# Tuning an antibody against an Ohr family peroxiredoxin

The target, an Ohr family peroxiredoxin from Enterococcus faecium: IDRPGIHSEGTNPEQLFAAGYASCFNGAVQHMLEENNIESDSEVKARVSLFQLEDGGYRIGVVLEVSLPGLEKDQAEKIAEEAHAFCPYSKATRGNIDVEVTIVE

The starting antibody Fv: VH: EVQLVESGGGLVQPGKSLKLSCEASGFTFSDYSMHWVRQAPGRGLESVAYISKDGSTIKYADAVKGRFTVSRDNAKNLLFLQMNILKSEDTAMYYCARRKQSKMYWGQGTMVTVSS VL: DIQMTQSPSSLPASLGDRVTINCQASQDIRGLLNWYQQKPGKAPKLLIYYADALADGVPSRFSGSGSGRDSSFTISSLESEDIGSYYCQQLYDYPTTFGPGTKLEIK

Backbone model:
């Protein structure tokens, strides 16, 4: 099973990073919802891309796809932006790799 | 290359109208919420208007409510600010800016002078 | 509206100095704070977003920190090209609001 927080046969480090980040970010989203007195389900999926650099090394990029079905889009984007400020994975990656946060329906 | 180019500024008399435009290029315009921000000569920066990606949410600063209208045309990569009933206090450099994930990128601005 | 204050309003400094500018919001802004440099006649240029992250192409001598209501911006060693005005901006709630600015000058 490749769900966040569950160890599976993991020969793909990008999938493990994606699972960890998605789980952490979803927790941050729920925290921000609570801080704003909003009740909504939330789901976060993370897509991690691997890029080869000119020097032969590698870097990653991340897209976080956030679903907040009970919120209007602008409200959902505000919650996601607050979560991105709060989330430990976001703090750890900020300024170093590209992380995009997008609201999905 | 990302560009935002404002136009439509000029000298106008109080009580008159002016329409500003902002043309976007080098990025997917419809992915960004847009802002108008102004700066009076020798003064600080002041938010004027906000419009969401699809135009469904619009907000104004109190000083311009009922007088200014923001709109966007995502097919043409254009942002507009219709300024009605202009006052001397509206004299400022007007910037358009895009926003995503707290990053803001600004155009060069267009100057509006409201004077008798 | 969230009020932003900024100190000092004017900062005369020498090349090579470490300079610090402070910004305070009237409420918790949850790290949603930008710093800008503005040269005369030019648009503001983003230096710092999310209170402490450098924007692309910004030299490492610039840094930011902050949490809650309080933020600071530091230039570790002032260079002549750093002269200009500096503004903080909260992005937590609309209208997004700016500090009144700090004019950084060579003395």
């Amino acid at each position: 099973i490749d769900r966040p927080g569950i160890h599976s046969e993991g020969t793909n480090p990008e999938q493990l990073f994606a699972a960890g980040y998605a789980s952490c970010f979803n927790g941050a989203v729920q925290h921000m919802l609570e801080e704003n007195n909003i009740e909504s389900d939330s789901e976060v999926k993370a897509r991690v891309s691997l890029f080869q650099l000119e020097d032969g090394g590698y870097r990653i990029g991340v897209v976080l796809e956030v679903s907040l079905p009970g919120l209007e889009k602008d409200q959902a984007e505000k919650i996601a932006e607050e979560a991105h400020a709060f989330c430990p994975y976001s703090k750890a990656t900020r300024g170093n790799i590209d992380v995009e946060v997008t609201i999905v329906e | 290359e990302v560009q935002l180019v404002e136009s439509g500024g000029g000298l106008v008399q109080p009580g008159k109208s002016l329409k500003l435009s902002c043309e976007a290029s080098g990025f997917t315009f419809s992915d960004y919420s847009m802002h108008w921000v102004r700066q009076a000569p020798g003064r600080g920066l002041e938010s004027v208007a906000y419009i969401s990606k699809d135009g469904s949410t619009i907000k104004y600063a109190d000083a311009v409510k009922g007088r200014f209208t923001v709109s966007r045309d995502n097919a043409k990569n254009l942002l507009f600010l219709q300024m009605n009933i202009l006052k001397s206090e509206d004299t400022a450099m007007y910037y358009c800016a895009r926003r995503k994930q707290s990053k803001m990128y600004w155009g060069q601005g267009t100057m509006v002078t409201v004077s008798s | 509206d969230i009020q932003m204050t900024q100190s000092p309003s004017s900062l005369p400094a020498s090349l090579g100095d470490r300079v610090t500018i402070n910004c305070q919001a009237s409420q918790d802004i949850r790290g949603l704070l930008n710093w800008y440099q503005q040269k005369p006649g030019k648009a503001p240029k983003l230096l710092i977003y999310y209170a402490d992250a450098l924007a692309d192409g910004v030299p490492s001598r610039f840094s930011g920190s902050g949490s809650g209501r309080d933020s600071s911006f530091t230039i570790s060693s002032l260079e002549s090209e750093d002269i200009g005005s500096y503004y903080c901006q909260q992005l937590y709630d609309y209208p997004t609001t700016f500090g009144p600015g700090t004019k950084l000058e060579i003395k």

Antibody residues carry H: (heavy) or L: (light), and target residues have no prefix. Numbering is sequential along each chain. All structures and outcomes here are computed predictions for the interface, not measurements.

The site is largely acidic. Helices present E35, D74, E77, E81 and E82 alongside K73, K78, H84 and A85, while a loop supplies R94 and a strand supplies V99 to V101. At the start, the heavy chain meets D74, E77, E81 and the strand. The light chain covers E35, R94 and the helix from K78 to A85.

## 1. L:R30S

Does L:R30S reduce binding to the target?

Prediction: Yes, it reduces it. The CDR-L1 arginine forms salt bridges with E35 and E82. Serine, short and neutral, loses both and only grazes A85. The starting design remains the running best.

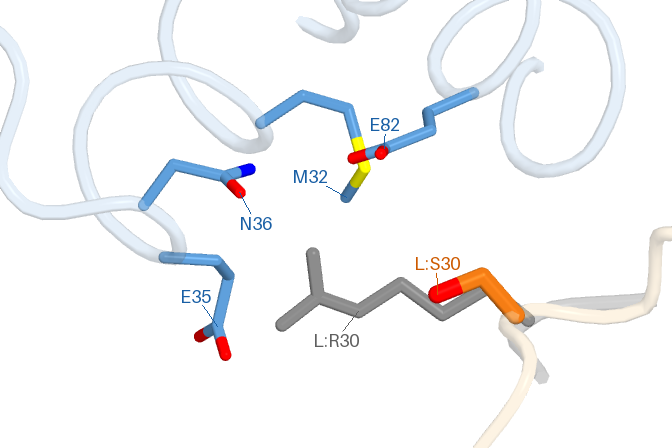
L:R30S near M32, E35, N36 and E82, with the old side chain gray, the new one orange and target residues blue. These views use one predicted model apiece and draw its polar contacts as dashes; the text counts only contacts that most of the models share.

## 2. H:S102E/L:Y92R

Would the H:S102E/L:Y92R mutant outcompete the running best?

Prediction: Yes, plausibly it would, and both mutations carry forward. In CDR-H3, serine's hydrogen bonds to E81 give way to a glutamate beside that like charge. In CDR-L3, tyrosine's contact with E82 and backbone hydrogen bond to K78 become glancing arginine contacts. L:D93 gains a salt bridge to K78, but L:R30 loses one to E35. These contacts do not readily explain the gain, and neither mutation can be credited alone.

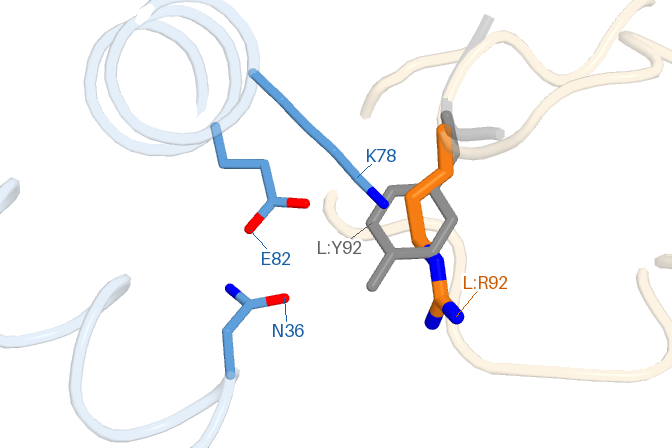
L:Y92R with N36, K78 and E82.

## 3. L:L32V/L:Y49W

Suppose someone swaps in L:L32V/L:Y49W. Is that an upgrade for binding?

Prediction: No, a large downgrade. Beforehand, L:L32 in CDR-L1 rests against E82 and the framework's L:Y49 against R94. The mutant cannot be placed reliably on the target, and either the smaller valine or the bulkier tryptophan could be responsible.

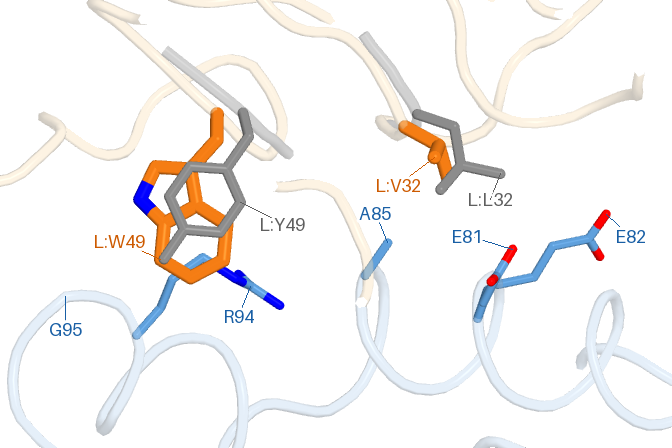
L:L32V/L:Y49W with E81, E82, A85, R94 and G95.

## 4. L:L32R

What is the call on L:L32R: keep, cut, or indifferent?

Prediction: Cut; binding worsens sharply. Arginine retains leucine's contact with E82 and adds a salt bridge to E81, while H:Q101 loses its packing against E100. The new charge pair looks favorable, so perhaps the problem is fitting a long side chain into leucine's space.

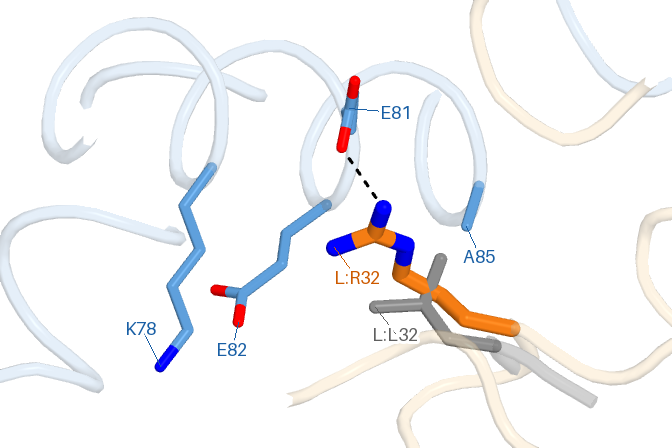
L:L32R with K78, E81, E82 and A85.

## 5. H:R99N

Does H:R99N weaken binding?

Prediction: No, binding holds, and the running best is unchanged. Asparagine gives up this CDR-H3 position's salt bridge to E81. Meanwhile, K78 trades its salt bridge with L:D93 for a hydrogen bond to the L:L91 backbone. The pairing with E81 appears dispensable.

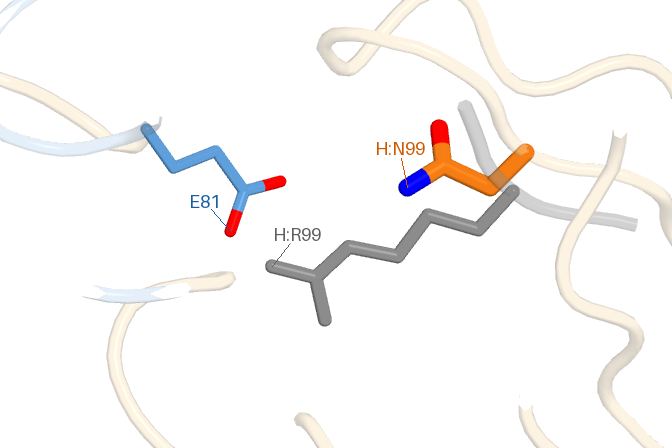
H:R99N with E81.

## 6. H:Q101Y

Would H:Q101Y outcompete the running best for the target?

Prediction: No, plausibly it would lose by a wide margin. This CDR-H3 glutamine hydrogen bonds to the backbone of V99 and V101. Tyrosine instead bonds to E77 and lies against A80, E81 and V101, which apparently cannot make up for an amide pairing with the strand.

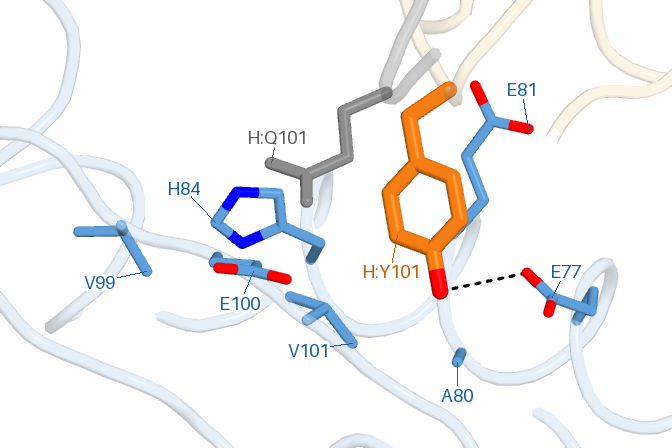
H:Q101Y with E77, A80, E81, H84 and V99 to V101.

## 7. L:L32H/L:D93N

Suppose L:L32H/L:D93N goes in. Would binding benefit?

Prediction: No, it is a steep downgrade. Polar histidine replaces the leucine against E82, and asparagine removes the CDR-L3 charge that pairs with K78. Either could hurt, but no dependable bound arrangement emerges to show how.

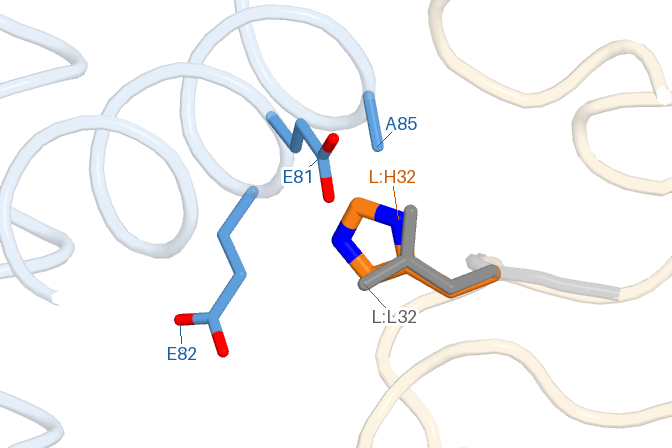
L:L32H with E81, E82 and A85, the mutant overlaid on the earlier design's pose.

## 8. H:R99S/L:L32A

Keep, cut, or indifferent on H:R99S/L:L32A?

Prediction: Cut; binding worsens greatly. The arginine paired with E81 and the leucine against E82 both shrink, and the mutant's placement is uncertain. Since H:R99N is tolerated, suspicion falls on losing the leucine, though this pair does not isolate it.

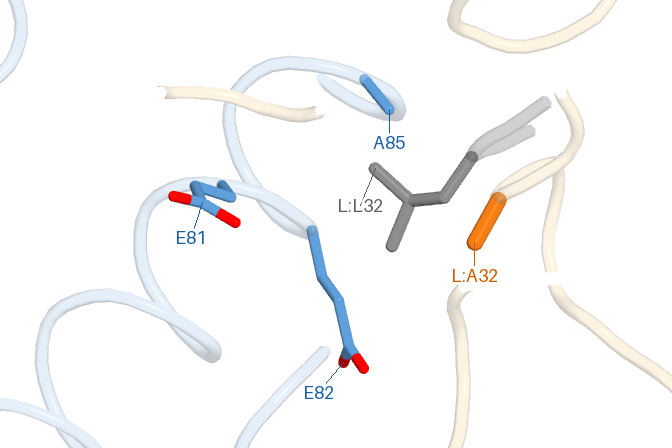
L:L32A with E81, E82 and A85.

## 9. H:T57S/L:I29V

Does H:T57S/L:I29V reduce binding?

Prediction: No, it increases it, and both mutations join the running best. Serine in CDR-H2 preserves threonine's hydrogen bond and packing with D74, while neither residue at L:29 in CDR-L1 steadily touches the target. H:Y50 regains a hydrogen bond to D74, so the smaller side chains may let the loops settle differently. Their separate contributions are unknown.

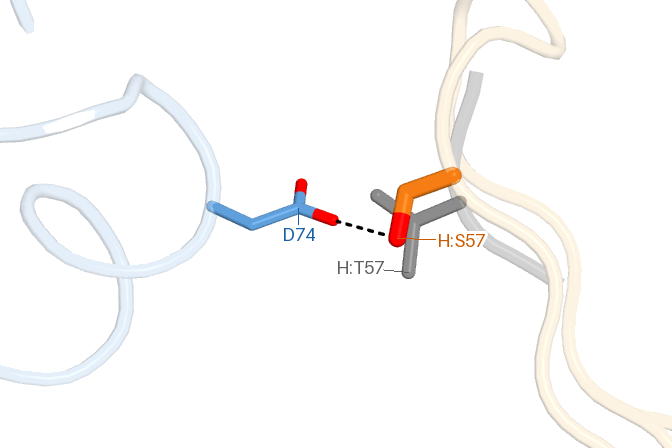
H:T57S with D74.

## 10. L:G31L

Would the L:G31L mutant beat the running best?

Prediction: No, plausibly it would lose badly. Glycine in CDR-L1 only brushes A85, whereas leucine presses against it. L:Y50 and L:R92 gain contacts, but H:Y50 loses its hydrogen bond to D74 and H:K53 its salt bridge to E77. Bulk on the light-chain side may loosen the heavy chain's fit.

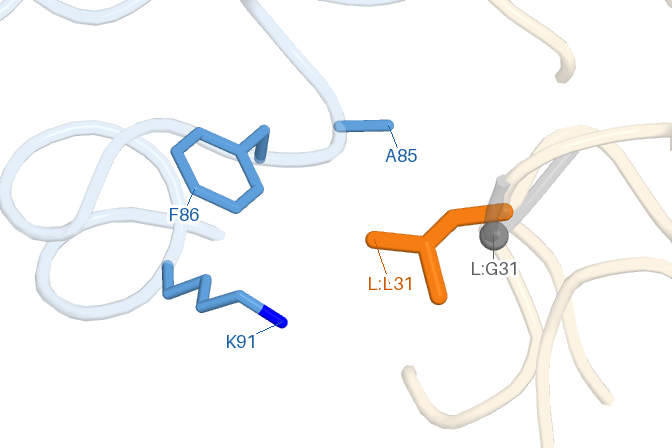
L:G31L with A85, F86 and K91.

## 11. H:S52Y

Suppose someone swaps in H:S52Y. Is that an upgrade?

Prediction: Yes, an upgrade, and the new running best. Serine at this CDR-H2 position has no lasting target contact. Tyrosine lies across K73, D74 and E77 and hydrogen bonds to E77. Its ring probably fills unused space while its hydroxyl suits the acidic surface, outweighing the loss of H:Y50's bond to D74.

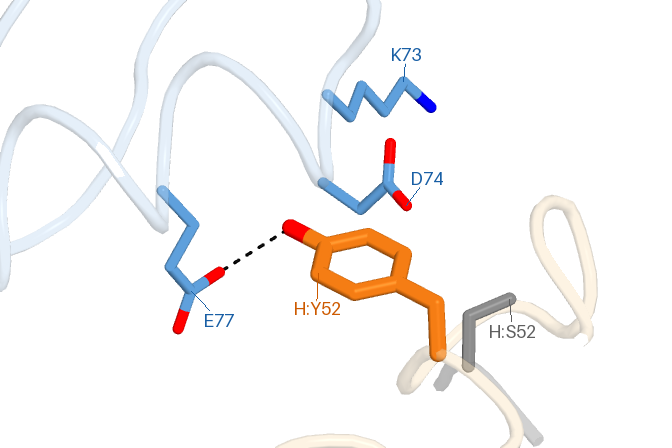
H:S52Y with K73, D74 and E77.

## 12. H:K53A/L:Y50I

What is the call on H:K53A/L:Y50I: keep, cut, or indifferent?

Prediction: Cut; binding falls steeply. Alanine removes the CDR-H2 salt bridge to E77. In CDR-L2, isoleucine still meets A85 and R94 but lacks tyrosine's hydrogen bonds to E81 and contact with H84. H:K100 also loses its salt bridge to E100, and a new one between H:E102 and R94 apparently cannot compensate. Either mutation may contribute.

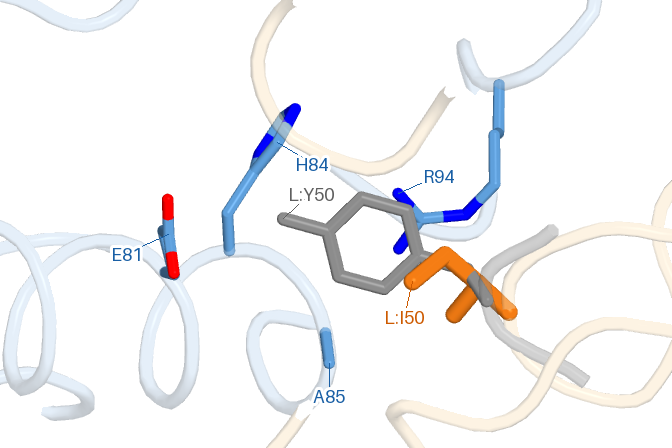
L:Y50I with E81, H84, A85 and R94.

## 13. H:K53M/H:E102H

Does H:K53M/H:E102H reduce binding?

Prediction: Yes, severely. Histidine lies against E81 and removes a like-charge pairing, but uncharged methionine loses the salt bridge to E77, and L:Y50 loses its bond to the E81 backbone. Both mutants lacking H:K53 fare poorly, suggesting that its charge matters, although neither tests it alone.

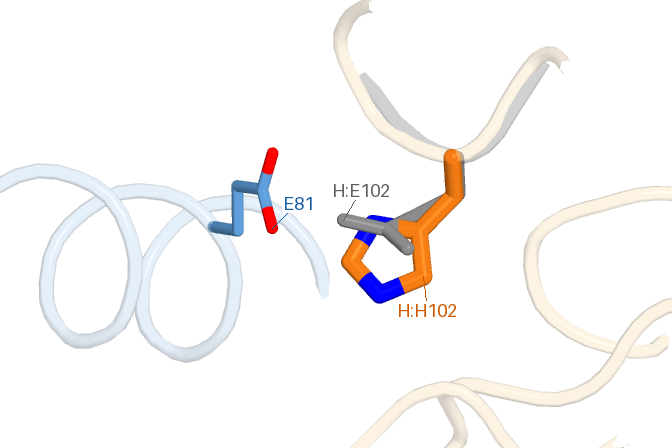
H:E102H with E81.

## 14. L:R92N

Would L:R92N outcompete the running best?

Prediction: No, plausibly it would lose. Asparagine removes a positive charge near K78 and bonds to that lysine through its own backbone. However, neighboring L:D93 loses its salt bridge to K78. A similar trade costs H:R99N nothing evident, so the contacts leave this decline unexplained.

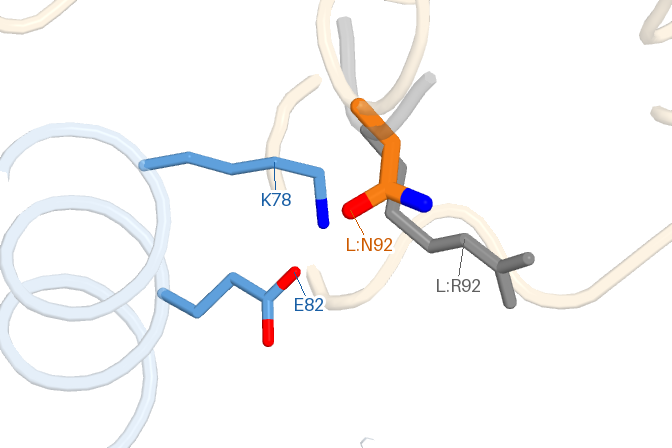
L:R92N with K78 and E82.

## 15. H:Q101V

Suppose H:Q101V goes in. Is that an upgrade for binding?

Prediction: No, a downgrade. Valine's side chain cannot hydrogen bond to the strand backbone and only skims E81, H84 and V101. E77 also switches partners, from H:Y52 and H:K53 to H:S33 and H:Y50. As with tyrosine here, the missing amide is the likely cost.

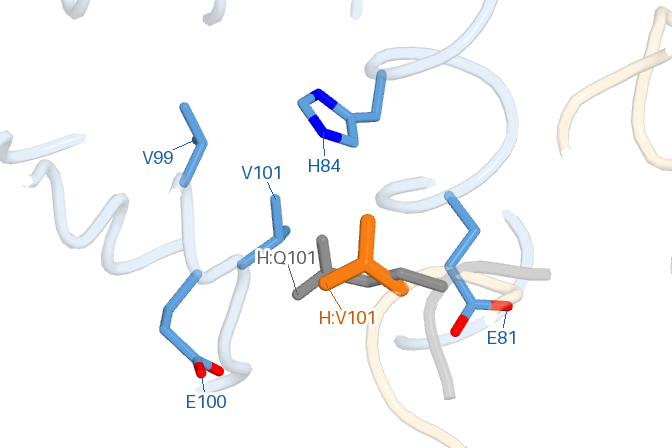
H:Q101V with E81, H84 and V99 to V101.

## 16. H:Y52S/L:R30K

Keep, cut, or indifferent on H:Y52S/L:R30K?

Prediction: Cut; binding worsens. Serine gives up tyrosine's spread over K73, D74 and E77. Lysine forms a salt bridge to E35 but lacks arginine's bridge to E82 and hydrogen bonds to N36 and the E35 backbone. Undoing H:S52Y could account for the decline, leaving lysine's effect unclear.

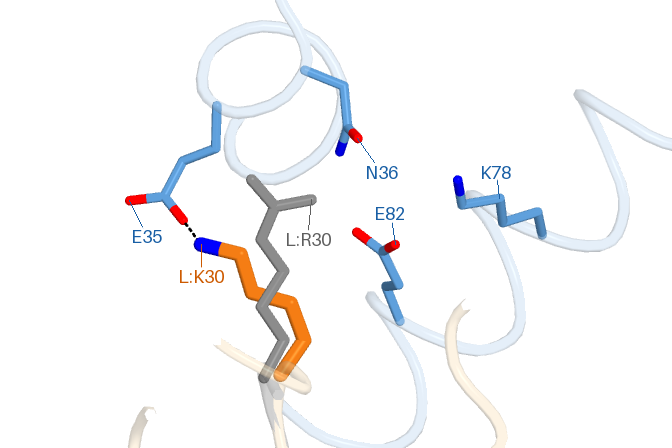
L:R30K with E35, N36, K78 and E82.

## 17. L:R30E

Does L:R30E reduce binding to the target?

Prediction: Yes, drastically. Arginine's bonds to E35, N36 and E82 disappear, the antibody shifts, and the glutamate ends up near another acid, E14. Repulsion from the acidic patch is a likely cause.

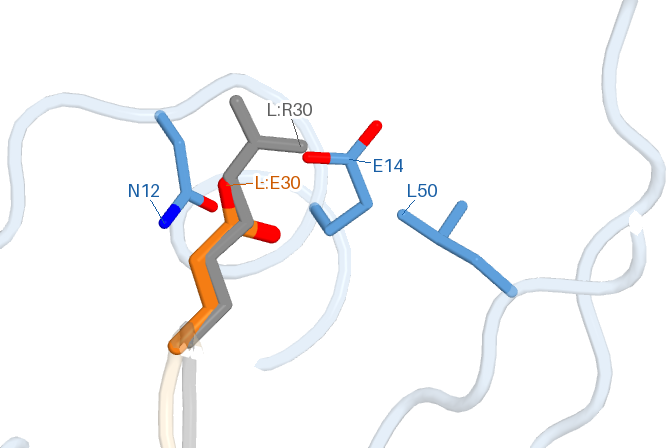
L:R30E with target residues N12, E14 and L50, the old binder overlaid on the new pose.

## The overall best design

The best design carries H:S52Y/H:T57S/H:S102E/L:I29V/L:Y92R. It is predicted to bind far better than the start, with a confidently modelled interface.

Its sequence: VH: EVQLVESGGGLVQPGKSLKLSCEASGFTFSDYSMHWVRQAPGRGLESVAYIYKDGSSIKYADAVKGRFTVSRDNAKNLLFLQMNILKSEDTAMYYCARRKQEKMYWGQGTMVTVSS VL: DIQMTQSPSSLPASLGDRVTINCQASQDVRGLLNWYQQKPGKAPKLLIYYADALADGVPSRFSGSGSGRDSSFTISSLESEDIGSYYCQQLRDYPTTFGPGTKLEIK

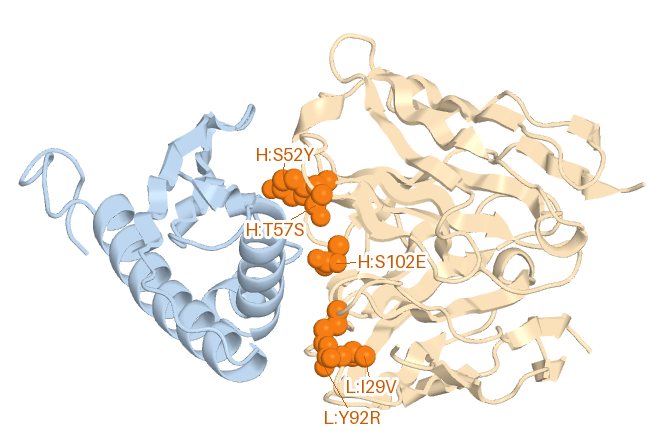
The final complex, with the target pale blue, the antibody pale orange and side chains that differ from the start as orange spheres.

## What this target wants

On the heavy chain, the predictions favor tyrosine at H:52 to cover K73, D74 and E77, and glutamine at H:101 to bond with the strand backbone. On the light chain, they favor arginine at L:30 facing E35 and E82, glycine at L:31 and leucine at L:32. Arginine also outperforms asparagine at L:92.

Paired mutations give less direct support to a positive charge at H:53, a hydrogen-bonding aromatic at L:50 and a small hydroxyl side chain at H:57.

The predictions disfavor removing or reversing the charge at L:30, adding bulk at L:31, and replacing L:L32 or H:Q101. They also caution against matching charges alone: near E81, one salt bridge appears dispensable, a new one accompanies a large loss, and the best design tolerates a glutamate.